Changing a minibinder against a WbuC family cupin

The target was a cupin fold metalloprotein of the WbuC family, from a Gammaproteobacteria bacterium. Its site consisted of strands bearing both hydrophobic and polar side chains, together with nearby loops and part of a helix. Every structure here was computed, and every verdict on binding came from a prediction about the interface, with nothing measured.

Target sequence: MRIPAPDRAAGRLSPRCSQASGPGCRLTGCGVKLLSRTLLDELVAKAAASPRARAHHNLHAGPEDPVQRFVVVARANSYFRPHCHAARSELAVIVRGRFDVLTFDAAGRVTARYGVGDGTGAIAYETPPATWHTLVPGPEGGAFLEIKEGPYDPATSSEFAAWAPAEGHAAVPGFLEWLRRAQPGDTPPG

Starting binder, 66 residues: GDEEAEEMAERVKEIAKERGVKNASKMTVVKLPNGKFAPLFKEVPDDNYYLIDEIEKIIEEIEEEE

In silico complex, binder last:
Amino acid sequence: MRIPAPDRAAGRLSPRCSQASGPGCRLTGCGVKLLSRTLLDELVAKAAASPRARAHHNLHAGPEDPVQRFVVVARANSYFRPHCHAARSELAVIVRGRFDVLTFDAAGRVTARYGVGDGTGAIAYETPPATWHTLVPGPEGGAFLEIKEGPYDPATSSEFAAWAPAEGHAAVPGFLEWLRRAQPGDTPPG
Amino acid sequence: GDEEAEEMAERVKEIAKERGVKNASKMTVVKLPNGKFAPLFKEVPDDNYYLIDEIEKIIEEIEEEE
Repeated sequence: MRIPAPDRAAGRLSPRCSQASGPGCRLTGCGVKLLSRTLLDELVAKAAASPRARAHHNLHAGPEDPVQRFVVVARANSYFRPHCHAARSELAVIVRGRFDVLTFDAAGRVTARYGVGDGTGAIAYETPPATWHTLVPGPEGGAFLEIKEGPYDPATSSEFAAWAPAEGHAAVPGFLEWLRRAQPGDTPPG
Repeated sequence: GDEEAEEMAERVKEIAKERGVKNASKMTVVKLPNGKFAPLFKEVPDDNYYLIDEIEKIIEEIEEEE
């Protein structure tokens, strides 16, 4: 069997990527992106070295993308400060481990707790706009794909709960312990 | 300790300004028990992933030079 010589002129047999604008569009460069187990393992290592105990990877090209898509790995001690989006929903698909989603009223009373991921029967969750919520990693940590409306606008920000400590505050370890055990009707410490 | 973190934060903010990284004033830097430095945010926008990316890169570059 004879292997044909590569075509070095205009006769490429590569598929056309209708959205590609660069010369020499190749199959590996045509924009298919994978959320792979290798990527998740790299993010696990990065999260282990991070004081935030989590790491992310952007699947989309940049902040101007109308659909923002982040892969996030979090260790069990990662603190997601309770927050609210006035106008946007947020969707998260759990790809590894378990997380608990807590919702709150405006004063910080827990209104609901939902398990999502391993052992829960639920795969993903979406918070509607104007919902105070947070995410609590399970004891093995986990990973999720976060999808939200873009473009990114730094002038538009979430509102963080005044009753919850800021990231880096000395109260965070005790507050995170409360989040791990909090149930509907409970109120935040101090 | 705190003086080292403040010094690092000022260095990071200077480099961020030179590179056009917006909102770098919304972060600070803390020194970890292992001696490394890491960003924390004073006023965290809803989507701070991009700011985190740029600031961590700058910190890593500074730490690699030392």

Initially, the binder's second helix laid Tyr49 against target His56, Phe70 and Val72, with Tyr50 beside target Gly62 and Pro63. Binder Asp46, in the preceding loop, formed a salt bridge with target Lys148. Each variant was made by changing the parent, the best binder up to that point.

With glycine in place of Leu32, serine in place of Ala38 and tyrosine in place of Phe41, the first variant was far more likely to bind, by the model, and became the parent. Phe41 had only grazed target Glu167, whereas the tyrosine packed against target Arg52, Phe160 and Glu167, with a backbone hydrogen bond to the last. Binder Pro33 also settled against target Ala49 through Pro51. A more polar ring may suit those charged neighbours, though no change was tested alone.

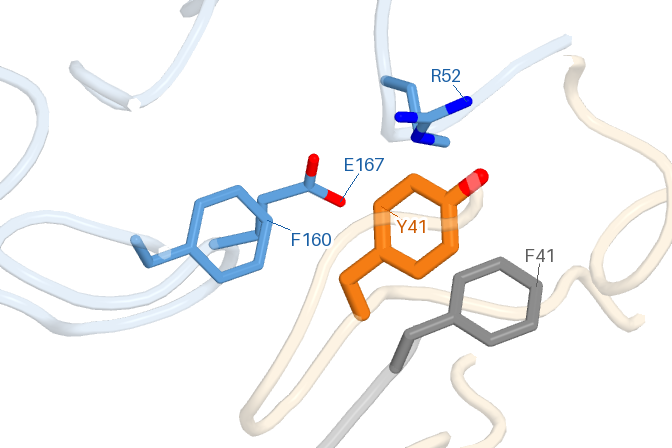
Tyrosine in place of Phe41 near target Arg52, Phe160 and Glu167, with the old side chain gray, the new one orange and target residues blue. Dashes in these pictures mark polar contacts in a single prediction; the text goes by what most predictions agree on, which may be fewer bonds.

Aspartate in place of Asn34, valine in place of Asn48 and histidine in place of Tyr49 were predicted to be severely damaging, leaving no reliable placement for the binder. Valine could not reproduce Asn48's hydrogen bond to target Gln68, and histidine probably offered less to the hydrophobic target residues Phe70 and Val72.

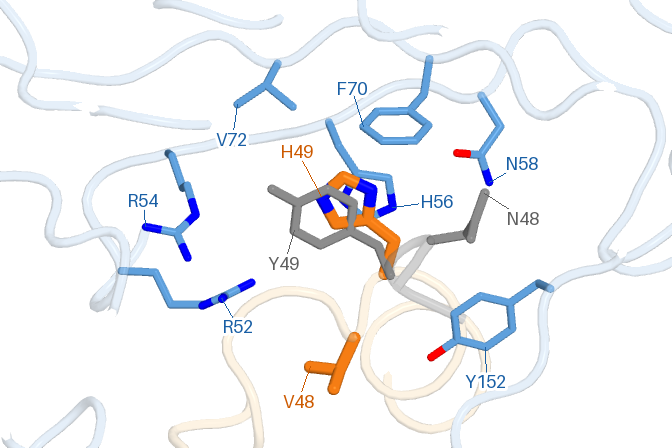
Histidine in place of Tyr49 and valine in place of Asn48, with target His56, Phe70, Val72 and Tyr152.

Phenylalanine in place of both Tyr49 and Tyr50 made binding much less likely, by the model. No convincing complex emerged. Tyr50 had hydrogen bonded to target His60, Gln68 and the Gly62 backbone, so this parent may have depended on its hydroxyl.

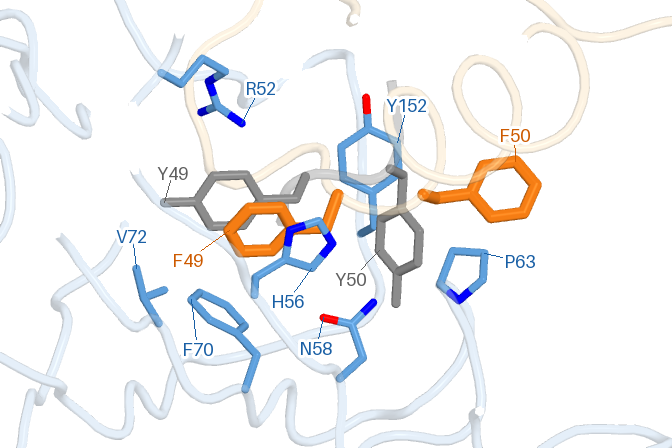
Phenylalanine in place of Tyr49 and Tyr50, with target His56, Pro63, Phe70 and Tyr152.

Tyrosine in place of both Asn23 and Ile52 was predicted to be very damaging, and the binding mode became uncertain. Asn23 had been peripheral, but Ile52 had fitted against target Arg52 and His56, where a large ring may have lacked room.

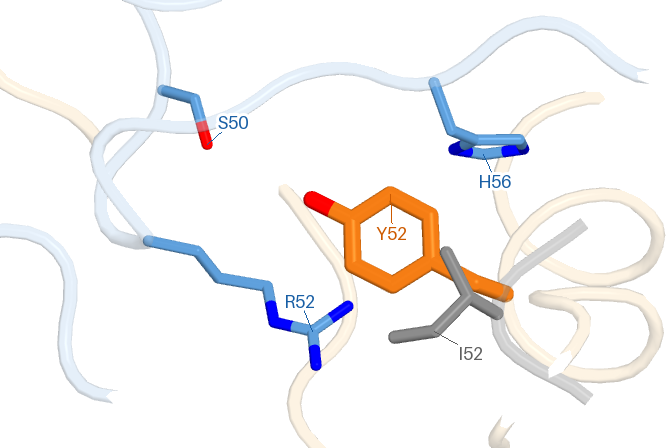
Tyrosine in place of Ile52, with target Ser50, Arg52 and His56.

A variant with aspartate in place of Glu43, asparagine in place of Asp47, glutamine in place of Tyr50 and leucine in place of Ile52 was less likely to bind, by the model. Asn47 preserved the hydrogen bonds to target His85 and Ser158, and position 43 stayed marginal. The likelier costs were Gln50, which lost the tyrosine's hydrogen bonds, and Leu52, which no longer packed against target His56.

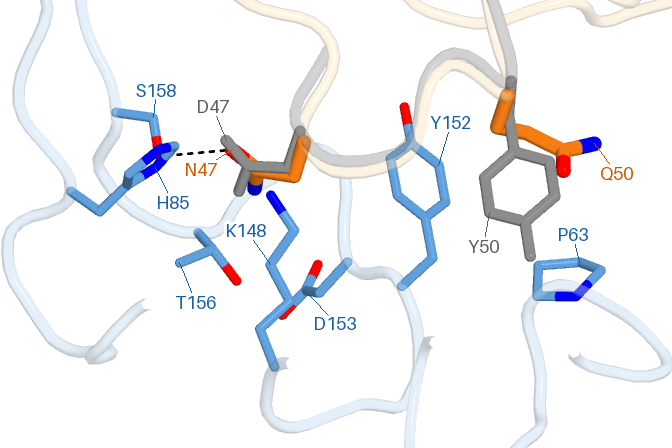
Asparagine in place of Asp47 and glutamine in place of Tyr50, with target Pro63, His85, Tyr152 and Ser158.

Valine in place of Pro33 with lysine in place of Asp47 was predicted to be highly damaging. The binder could not be docked with confidence. Losing the proline may have disturbed its fit against target Ala49 through Pro51, while the lysine would have brought positive charge toward target Lys148.

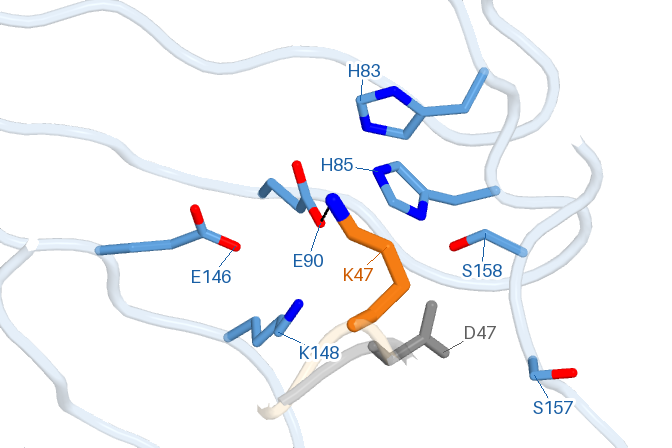
Lysine in place of Asp47, with target His85, Glu90, Lys148 and Ser158.

With lysine in place of Leu40, arginine in place of Lys42, phenylalanine in place of Pro45 and leucine in place of Ile52, binding was far less likely, by the model. Positions 40 and 42 let go of the target. Pro45 had nestled against target Ser158, Glu159 and Phe160, but its replacement merely brushed the last, suggesting that a compact ring fitted better there.

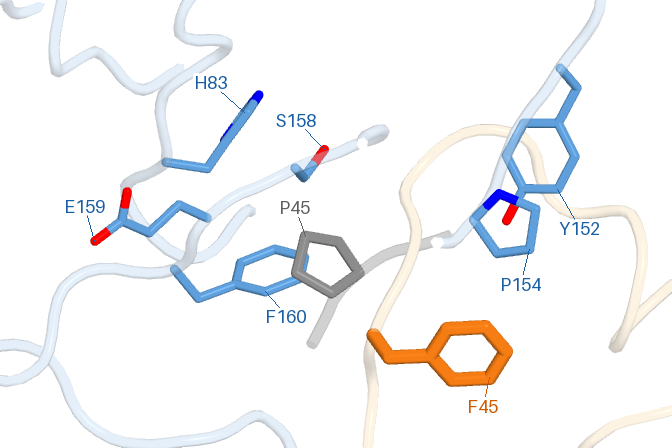
Phenylalanine in place of Pro45, with target Ser158, Glu159 and Phe160.

Isoleucine in place of Leu40, proline in place of Lys42 and phenylalanine in place of both Tyr49 and Tyr50 were predicted to be advantageous, and all were carried forward. Ile40 still packed against target Pro51 and Glu167, and Phe49 against target His56 and Phe70, while Phe50 had no lasting contact. Binder Asp46 gained salt bridges to target Arg52 and Arg54. Since the same phenylalanine pair had fared badly alone, the changes at 40 and 42 evidently mattered, perhaps by reshaping the loop.

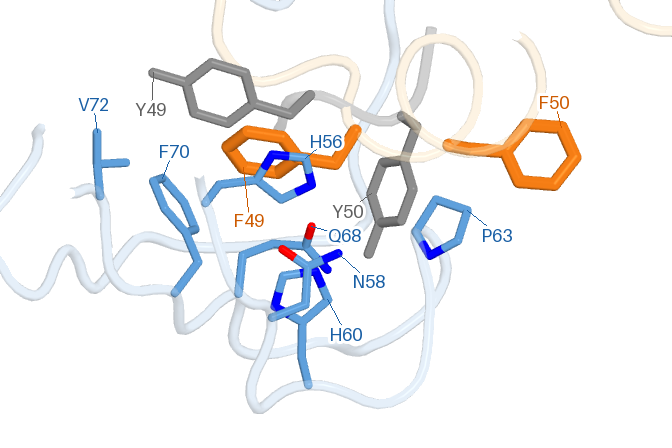
Phenylalanine in place of Tyr49 and Tyr50, with target His56, Asn58, His60 and Phe70.

Isoleucine in place of Thr28 and glutamate in place of Asp47 left the binder much less likely to bind, by the model. Position 28 stayed off the interface. The longer acid retained the salt bridge to target Lys148, but lost hydrogen bonds to target Tyr152 and Ser157 and lay near target Glu146 as well as Glu90, possibly adding repulsion.

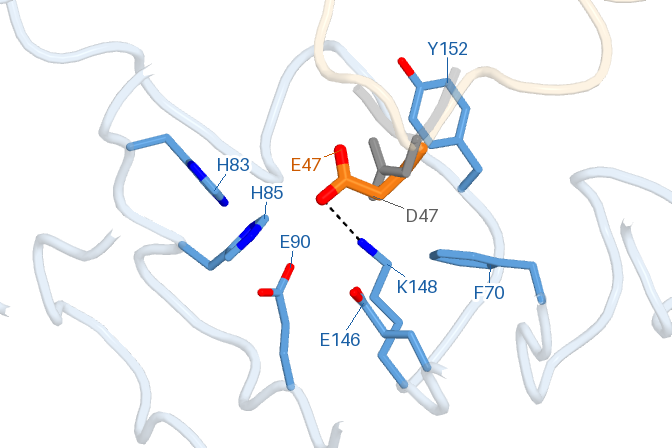
Glutamate in place of Asp47, with target Glu90, Glu146, Lys148 and Tyr152.

Serine in place of Ala24, again with glutamate in place of Asp47, was predicted to be strongly damaging. Ser24 made no stable contact, and Glu47 exchanged the salt bridge with target Lys148 for hydrogen bonds to target Ser158. New packing of binder Phe50 against target His60 through Gly62 apparently did not compensate.

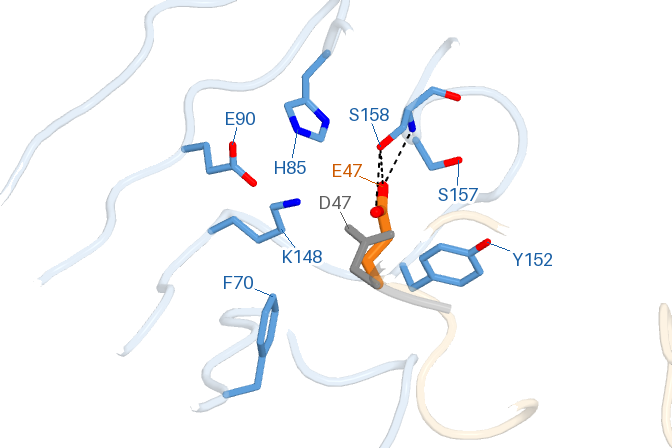
Glutamate in place of Asp47, with target Lys148, Tyr152 and Ser158.

Glutamate in place of Asp47 with lysine in place of Glu54 made binding more likely, by the model, giving a new parent. The binder shifted, and position 47 left target Lys148 to pair with target Arg52, despite the nearby target Glu167. Binder Val30, Lys36 and Ser38 gained packing against target Gly168, Pro51 and Arg52 respectively, while binder Pro33 lost some of its own. Position 54 had no persistent contact before or after, so the contacts did not explain why Glu47 fared better in its company.

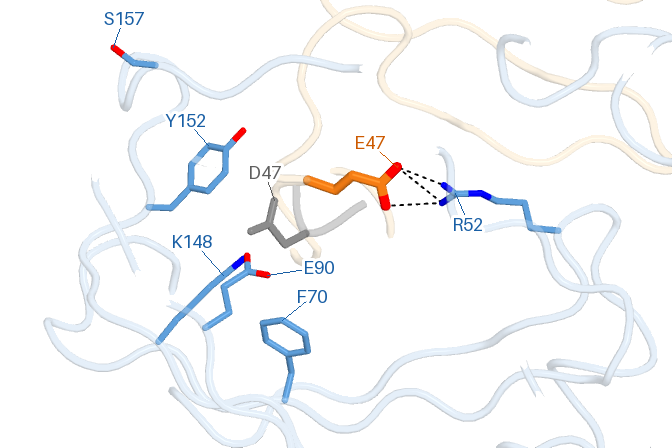
Glutamate in place of Asp47, with target Arg52, Glu90 and Lys148.

Isoleucine in place of Thr28, methionine in place of Gly32 and alanine in place of Pro39 were together predicted to be damaging. Met32 packed against target Pro51, which glycine had hardly reached, but the binder moved and gave up the packing just gained by its Val30, Lys36 and Ser38. The added bulk may have displaced those strands.

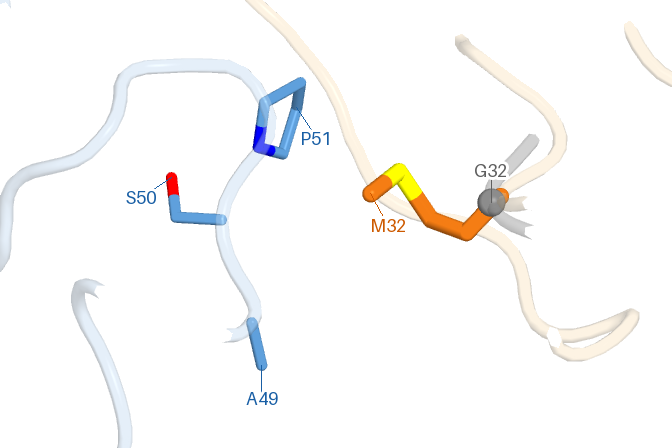
Methionine in place of Gly32 near target Ala49, Ser50 and Pro51, with the old binder overlaid on the new pose.

With leucine in place of Phe49, tyrosine in place of Phe50 and asparagine in place of Glu56, the variant was far less likely to bind, by the model, and had no dependable orientation. The changes removed a ring from the hydrophobic patch and the charge that had paired with target Lys46. They also added a hydroxyl where binder Phe50 by then lay against target Asn58 and His60 through Pro63. Any of these could have contributed.

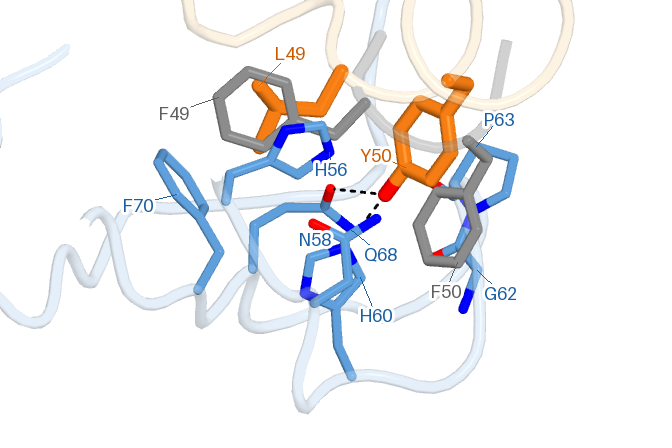
Tyrosine in place of Phe50 and leucine in place of Phe49, with target His56, His60, Pro63 and Phe70.

Aspartate in place of Asn34, phenylalanine in place of Tyr41, aspartate in place of Glu47 and tyrosine in place of Phe49 were predicted to be very damaging, although three restored starting residues. Position 47 switched from target Arg52 back to target Lys148, and Tyr49 lacked the phenylalanine's contact with target Val72. Binder Val30, Lys36 and Val44 also lost packing, suggesting a wider loosening.

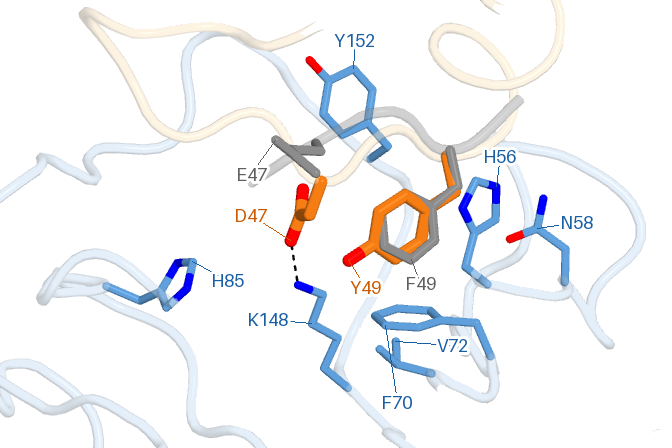
Tyrosine in place of Phe49 and aspartate in place of Glu47, with target His56, Phe70, Val72 and Lys148.

Lysine in place of Glu43, arginine in place of Glu47 and methionine in place of Phe49 made binding much less likely, by the model. Arg47 lay against target Tyr152 and Pro154, forfeiting the salt bridge to target Arg52, and binder Asp46 lost its bridge to target Lys148. Met49 missed target Val72. Both charge pairing and hydrophobic coverage seemed to suffer.

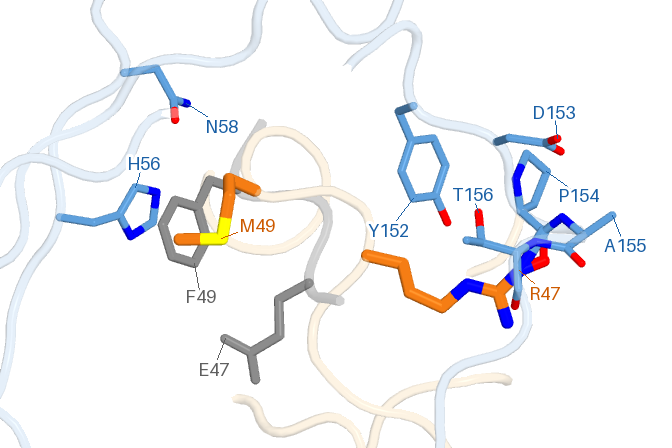
Methionine in place of Phe49 and arginine in place of Glu47, with target His56, Tyr152 and Pro154.

Serine in place of Asp2 with methionine in place of Gly32 was predicted to be severely damaging, and yielded no trustworthy complex. Asp2 had been off the interface, so crowding near target Pro51 was a plausible cause, though an effect on the binder's first helix remained possible.

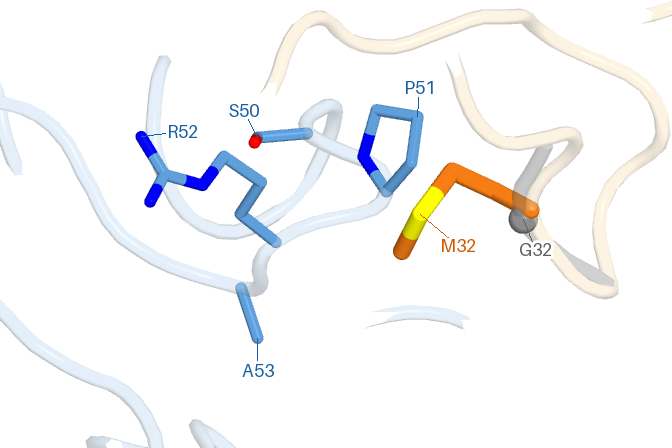
Methionine in place of Gly32 near target Ser50, Pro51 and Arg52, with the variant overlaid on the parent's pose.

A variant with methionine in place of both Lys31 and Glu47, and serine in place of Phe49, was far less likely to bind, by the model. Position 31 remained peripheral, and uncharged Met47 could not form the salt bridge with target Arg52. Ser49 hydrogen bonded to target Asn58, probably a poor return for the ring's packing against target His56, Phe70 and Val72.

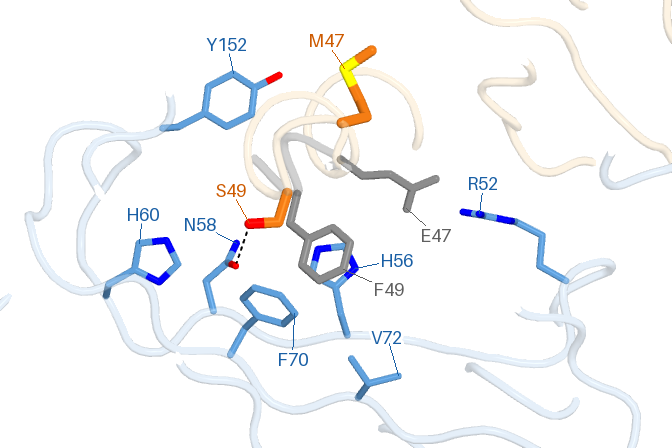
Serine in place of Phe49 and methionine in place of Glu47, with target Arg52, His56, Asn58 and Phe70.

The best design overall was the parent that acquired Glu47 and Lys54, on top of Gly32, Ser38, Ile40, Tyr41, Pro42, Phe49 and Phe50. Its interface was confidently predicted, and by the model it was far more likely to bind than the starting binder.

Final sequence: GDEEAEEMAERVKEIAKERGVKNASKMTVVKGPNGKFSPIYPEVPDENFFLIDKIEKIIEEIEEEE

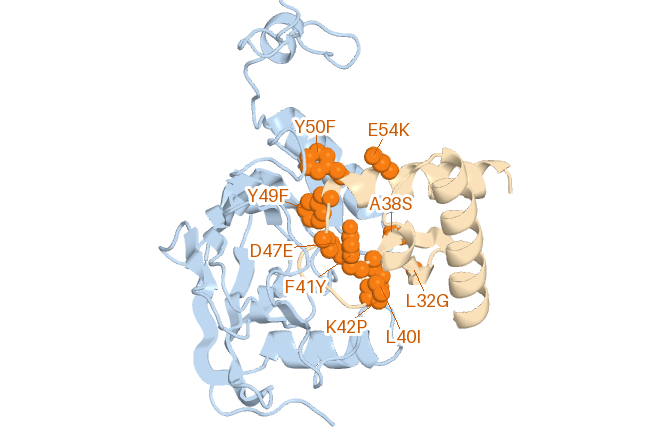
The final complex, with the target pale blue, the binder pale orange and side chains that differ from the start as orange spheres.

The predictions favored an aromatic ring at binder position 49 over target His56, Phe70 and Val72, and another at 50 along the target's His60 to Pro63 loop. Whether tyrosine or phenylalanine served better depended on the surrounding sequence. Further along that helix, the best design kept Ile52 and Asp53 against target His56, and Glu56 paired with target Lys46. Its loop offered compact Pro45 to target Ser158 through Phe160, and acids at 46 and 47 to target Lys148 and Arg52, although introducing Glu47 paid off only alongside Lys54. Its strands kept small residues at 32 and 38 near target Pro51 and a hydrophobic one at 40 against target Arg52 and Glu167. Allowing that changes always came in groups, the predictions argued against bulk at binder positions 32, 45 and 52, positive charge at 40 or 47, and giving up the six-membered ring at 49.